Tuning a minibinder against a moth lipocalin

Target sequence: MLHLLAFALLLHGALSIEQCKNGEEIIPKETKNPLDIIGSWKHVYHWDSYSNFSKEFVEELNQSPDCSELKIEEISPDLVKAKKEECAKEKIPFNWADAKLKVDAPVLGIKEGLLILGEKENWIMEDCITMVRVVLRKVREDYILMTNPDISNTSELVSKVEPSLEELKSVVHNLDIVKGVSGLGVCYNK

Starting binder sequence: MSERLKIMKEQYKKELDEELDKYGASPKLRKEFHDIIDDSKSEIEADYVAGFLLGLLNKLIKRKQQ

In silico complex, binder last:
């Protein structure tokens, strides 16, 4: 009896130790290369510093198996021209020549948004009055980490394929740049 | 908190309430969505998290409709 309880505790501890041993640091690599960014991505993780996700909220979300997609594709010159005309009266902090890509990200409320890949700064433009700076970082070969320099401790992780829960935990745990920030898994294979 | 931020939060909670009603959210879940909005510290944060929560609700509503 006592021997079996000690064995069970050792097994539980070994599992916890293995999760900590997946501590190989993953260093995100900043990218502005469209070849790294274009694609259909699944939104898999969200961080912010002010949400306090309850167990009930997490459980409700985890019953939603469908991943929200983020689609990034080459933008047509006609769409850029139309957006430029639409926004002619607004102050725009970027060069329209840098509007390289279109972003559709329903989970962020973005339809036909522009991704501006500038020499110094990147922007996501939702509409003529709503635009935010963004930094795109490659994480391994199959993830992009999106951060907003103007809002500390907020980030989104997107993936080319729906990851397993184990893989997602490993990637998130080893991302040093978001270490200590409260986060929420929003899509994965259970 | 600025008056503009207060107005933005109230408008976002109203928008969330419309989607929460479609989802059939419990009073507890509704309160948690509201608290997340209320805990934001700036207009940028409130806008960002409201978009995230509305997107999540849209996903949850679509699952129920299937």
């Amino acid at each position: 009896m006592l021997h079996l309880l000690a064995f069970a505790l050792l097994l539980h501890g070994a599992l916890s130790i293995e999760q900590c041993k997946n501590g190989e640091e993953i260093i995100p690599k900043e990218t502005k290369n469209p070849l790294d960014i274009i694609g259909s991505w699944k939104h898999v993780y969200h961080w912010d510093s002010y949400s306090n996700f309850s167990k009930e909220f997490v459980e409700e979300l985890n019953q939603s198996p469908d991943c929200s997609e983020l689609k990034i594709e080459e933008i047509s010159p006609d769409l850029v021209k139309a957006k430029k005309e639409e926004c002619a009266k607004e102050k725009i902090p970027f060069n329209w020549a840098d509007a390289k890509l279109k972003v559709d990200a329903p989970v962020l409320g973005i339809k036909e948004g522009l991704l501006i890949l500038g020499e110094k700064e990147n922007w996501i433009m939702e509409d003529c009055i709503t635009m935010v700076r963004v930094v795109l970082r490659k994480v391994r070969e199959d993830y992009i980490l999106m951060t907003n320099p103007d809002i500390s401790n907020t980030s989104e992780l997107v993936s080319k394929v729906e990851p397993s829960l184990e893989e997602l935990k490993s990637v998130v745990h080893n991302l040093d740049i978001v270490k200590g920030v409260s986060g929420l898994g929003v899509c994965y294979n259970k | 908190m600025s008056e503009r931020l207060k107005i933005m939060k109230e408008q976002y909670k109203k928008e969330l309430d419309e989607e929460l009603d479609k989802y059939g959210a419990s009073p507890k879940l509704r309160k948690e969505f509201h608290d997340i909005i209320d805990d934001s510290k700036s207009e940028i944060e409130a806008d960002y998290v409201a978009g995230f929560l509305l997107g999540l609700l849209n996903k949850l509503i679509k699952r129920k409709q299937q």

The target was a lipocalin/cytosolic fatty-acid binding domain-containing protein from Heliothis virescens, and the binder was 66 residues long. The site included a target loop carrying Y50 and F53, a helix carrying F57, E60 and L61, and strand residues such as H46 and E156. The binder met it mainly through helices 2 and 3.

All structures and outcomes here were computed, and none was measured in an assay. Each mutant was built on the running best, initially the starting binder, and compared with it. Residues below belong to the binder unless identified as the target's.

The first mutant modeled was I36→W + F52→Y + K59→Y, and it appeared to leave binding about the same, so it was not kept. On helix 2, W36 reached further, adding target D48 and Y50. On helix 3, Y52 stayed against target H46, while Y59 spread over target L61, P106 and V107. These gains may have been offset by losses, including the salt bridge from K28 to target E56.

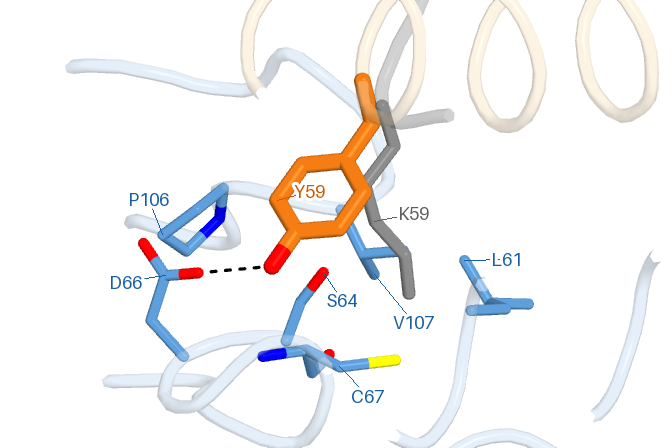
K59→Y near target L61, D66 and V107 (blue), with the old side chain in gray, the new one in orange and the old binder laid onto the new pose. Each close-up shows one of several predicted models, with close polar atoms joined by dashes; the text goes by what most predictions agree on, which may be fewer bonds.

What Y48→M + L60→K did was sharply reduce predicted binding. Both positions lie on helix 3, where Y48 had rested on target I151 and T154 and hydrogen-bonded to target E156, while L60 only grazed the site. The mutant could not be placed reliably. Losing the tyrosine's ring and hydroxyl was a plausible cause, though the new lysine could have contributed.

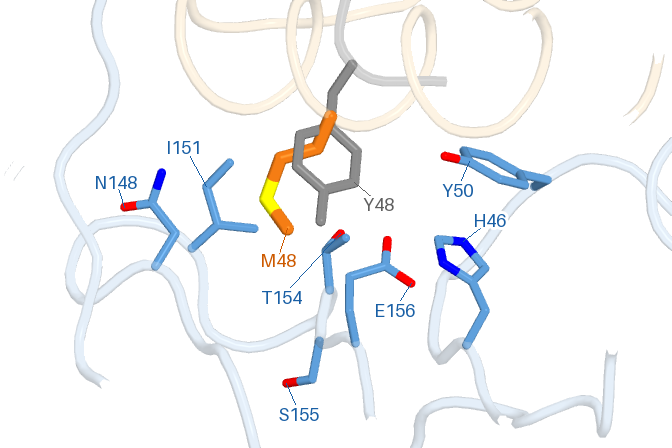
Y48→M with target I151, T154 and E156.

F52→L, within the binding region, strongly disfavored binding in the prediction. The phenylalanine had sat against target H43, H46 and V186, and with leucine no dependable pose emerged. Since this substitution came alone, it suggested that the patch needed a broad, flat ring and that a smaller hydrophobic side chain would not do.

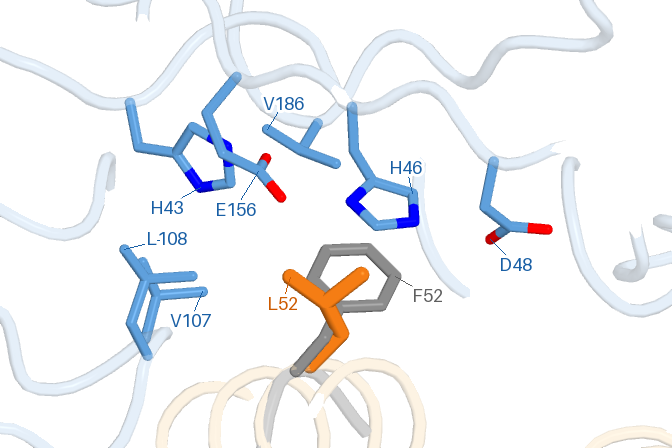
F52→L laid onto the earlier pose, beside target H43, H46 and V186.

The E32→S + F33→V + S40→D mutant was predicted to bind less strongly. On helix 2, E32 had hydrogen-bonded to target S54 and F33 had leaned on target F57, while the loop residue S40 had no consistent partner. Shortening the first two may have removed that support, but the new arrangement was too uncertain to tell.

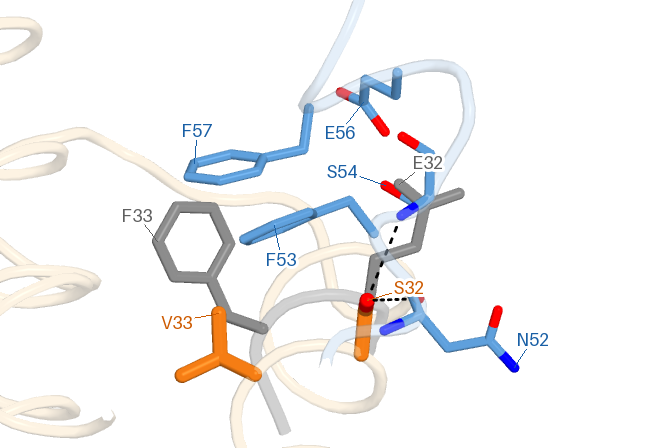
E32→S + F33→V with target F53, S54 and F57.

With E32→L + F52→L, binding was expected to be much poorer. Again the complex had no trustworthy geometry. Leucine could not reproduce the side-chain hydrogen bond from E32 to target S54, but F52→L had already been very damaging alone, so the effect of position 32 stayed unclear.

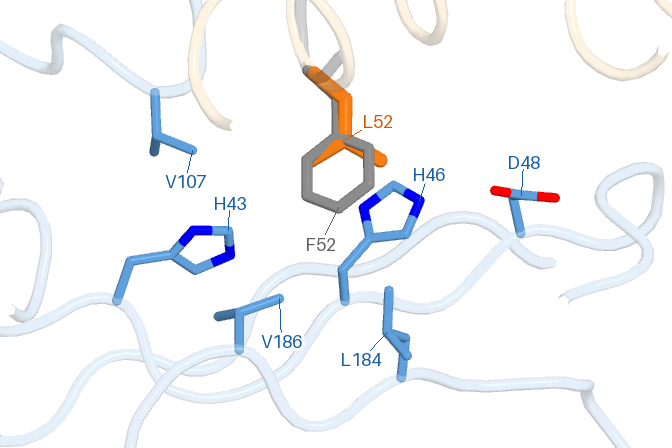
F52→L in this double mutant, overlaid on the earlier pose near target H46, L184 and V186.

Next modeled was D39→N + R63→T, which appeared to enhance binding and became the running best. Near the end of helix 3, threonine traded arginine's hydrogen bond to the backbone of target Q63 for one to target S64. On helix 2, position 39 lost its charge but still only brushed target Y50. Either substitution could have supplied the gain.

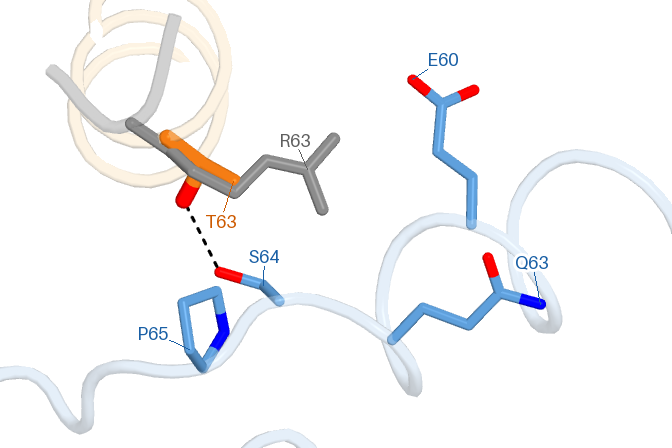
R63→T with target Q63, S64 and P65.

What Y23→R + E32→T + K59→Y did was greatly weaken computed binding. Y23, on helix 1, had hydrogen-bonded to target E60, E32 to target S54, and K59 to the backbone of target D66 and V186. Arginine might seem a natural partner for a glutamate, but the mutant found no convincing pose, and no single substitution could be blamed.

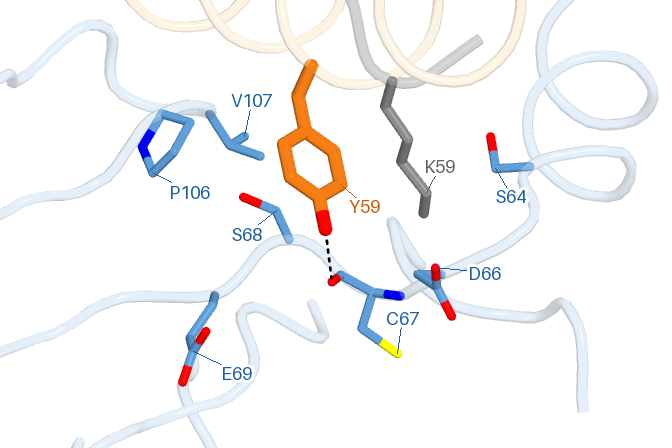
K59→Y with target S64, D66 and V107.

L56→V + K59→F, on the binding face of helix 3, disfavored predicted binding. V56 still touched target F57 and L61. F59 lay against target P106, V107 and nearby residues, but its ring could not donate lysine's hydrogen bonds to the target backbone. The added packing apparently did not make up for those bonds, the smaller residue at 56, or losses elsewhere such as the bond from T63 to target S64.

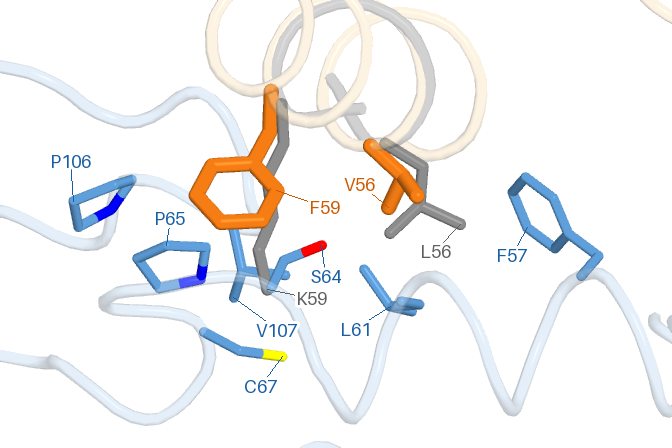
L56→V + K59→F near target F57, L61 and V107, with the old binder laid onto the new pose.

The I36→V mutant was predicted to bind more strongly and became the running best. Valine kept contact with target Y50 and S51 while letting go of target F53. Meanwhile N39 settled against target Y50, and E45 gained a hydrogen bond to it. Trimming one carbon may have let the binder sit more snugly on this loop, although the much larger tryptophan had been tolerated alongside other substitutions.

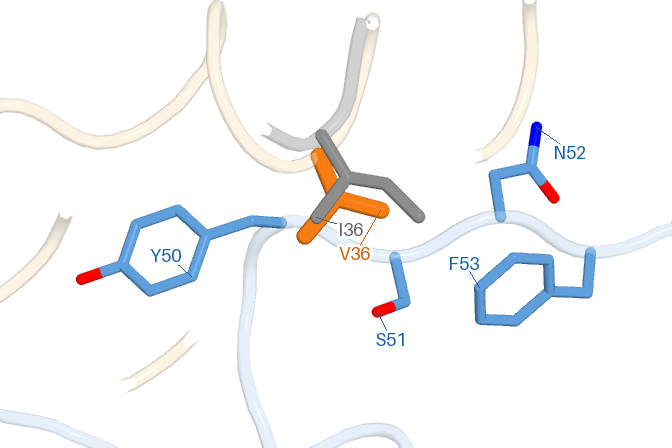
I36→V with target Y50, S51 and F53.

With I44→L + T63→Q, binding was expected to be better, and both were carried forward. Early in helix 3, leucine touched target D150 as well as target I151, perhaps because it branches further from the backbone than isoleucine. Q63 stayed against target S64 but lost threonine's hydrogen bond. Their contributions could not be separated.

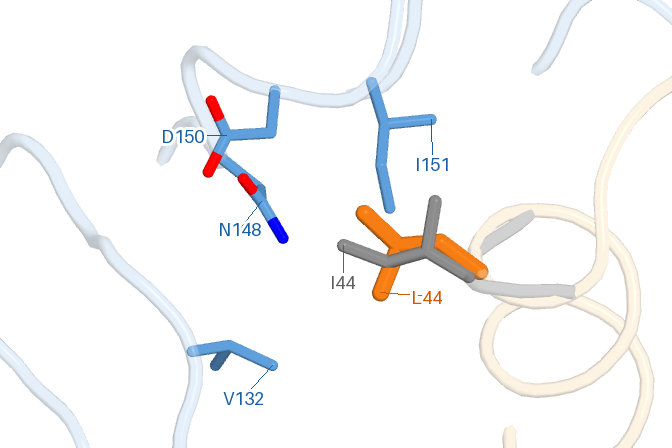
I44→L with target D150 and I151.

When L44→R was modeled, binding appeared essentially unaffected, and the running best kept its leucine. Arginine lay against the same target residues, D150 and I151, with no salt bridge appearing. Its long hydrocarbon stem probably just stood in for leucine.

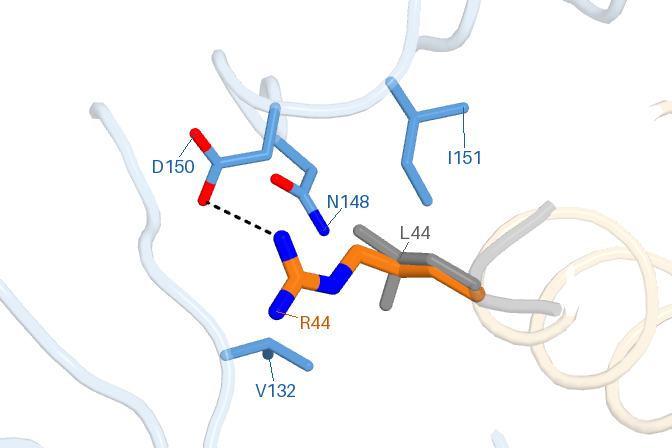
L44→R with target N148, D150 and I151.

What G55→Y + L60→V + K64→R did was boost predicted binding, making this the running best. All three lie on helix 3. Glycine had hardly reached the target, whereas tyrosine lay against target S68 and V107. V60 kept target F57 and L61 and added target E60, with which R64 formed a salt bridge where lysine had found no stable partner. Both filling space and pairing charges could have helped.

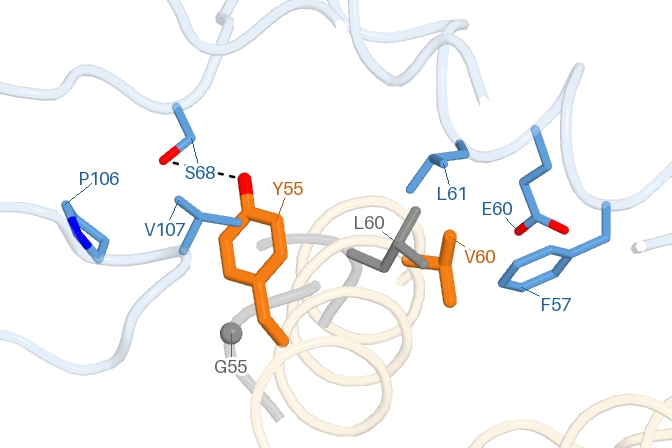
G55→Y + L60→V with target F57, E60, L61, S68 and V107.

Y23→E + K41→Q disfavored binding in the prediction. Y23 had covered target F57 and hydrogen-bonded to target E60, but glutamate made no lasting contact, possibly repelled by that same acidic residue. Loop position 41 only skimmed target Y50 before and after, making the lost tyrosine the likelier cause.

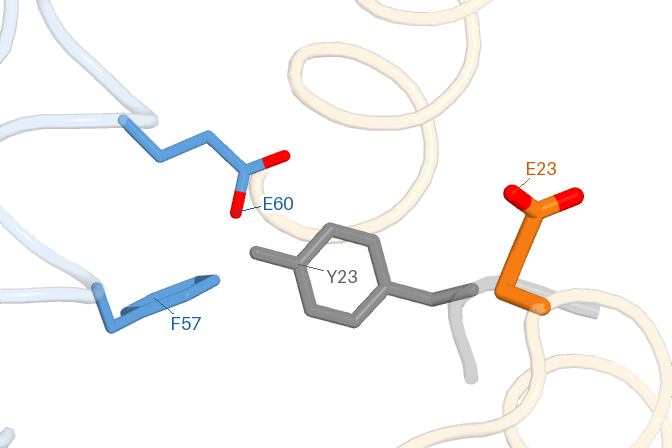
Y23→E with target F57 and E60.

The E32→M + F52→N mutant was predicted to bind far less strongly. F52 had nestled among target H46, V107, L184 and V186, and the small, polar asparagine left that patch altogether. M32 touched target N52 and F53 but lacked the earlier hydrogen bond to the backbone of target S54. The result again fit a need for a ring at 52, without ruling out a cost at 32.

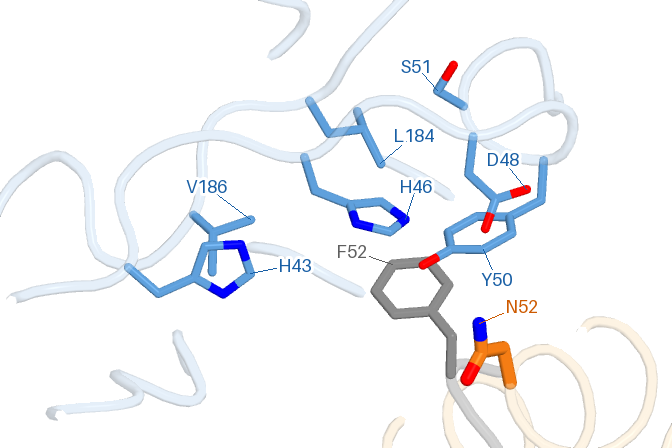
F52→N with target H46, Y50, L184 and V186.

With K59→R + V60→L, binding was expected to be much poorer. Arginine kept the hydrogen bond to the backbone of target L61 but exchanged the one at target V186 for target S64, and F52 also lost touch with target V186. L60 met the same residues as valine had. A loosened hold on that target loop was one possible cause, but the contacts did not clearly explain so large a drop.

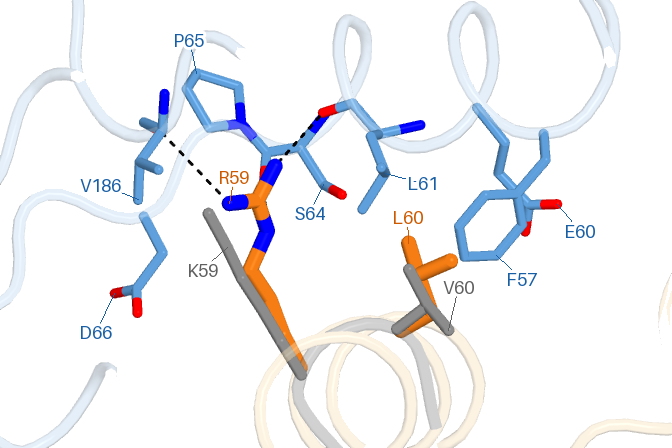
K59→R + V60→L with target F57, L61, S64 and V186.

The overall best was the design reached with G55→Y + L60→V + K64→R, which also carried I36→V + D39→N + I44→L + R63→Q relative to the start. Its interface was modeled with confidence, and its predicted binding was far better than the starting binder's.

Final sequence: MSERLKIMKEQYKKELDEELDKYGASPKLRKEFHDVIDNSKSELEADYVAGFLLYLLNKVIKQRQQ

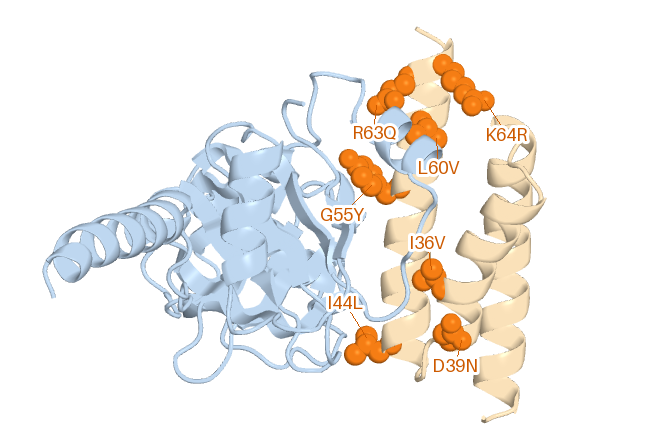
The final complex, with the target in pale blue, the binder in pale orange and side chains that differ from the start as orange spheres.

Against this target, the predictions favored an aromatic face on helix 3. The clearest case was a ring at 52 against target H46 and its hydrophobic neighbors. Combined substitutions also supported tyrosine at 48 bonding to target E156, tyrosine at 55 against target V107, and lysine at 59 reaching the target backbone. Around target F57 and L61, the favored design offered hydrophobic F33, L56 and V60, with Y23 and R64 engaging target E60. Valine suited position 36 beside target Y50, while position 44 accepted leucine or arginine.

The predictions argued most firmly against a smaller, nonaromatic residue at 52. More tentatively, since these changes never came alone, they favored avoiding a charged residue at 23, replacements for E32, and phenylalanine or arginine at 59.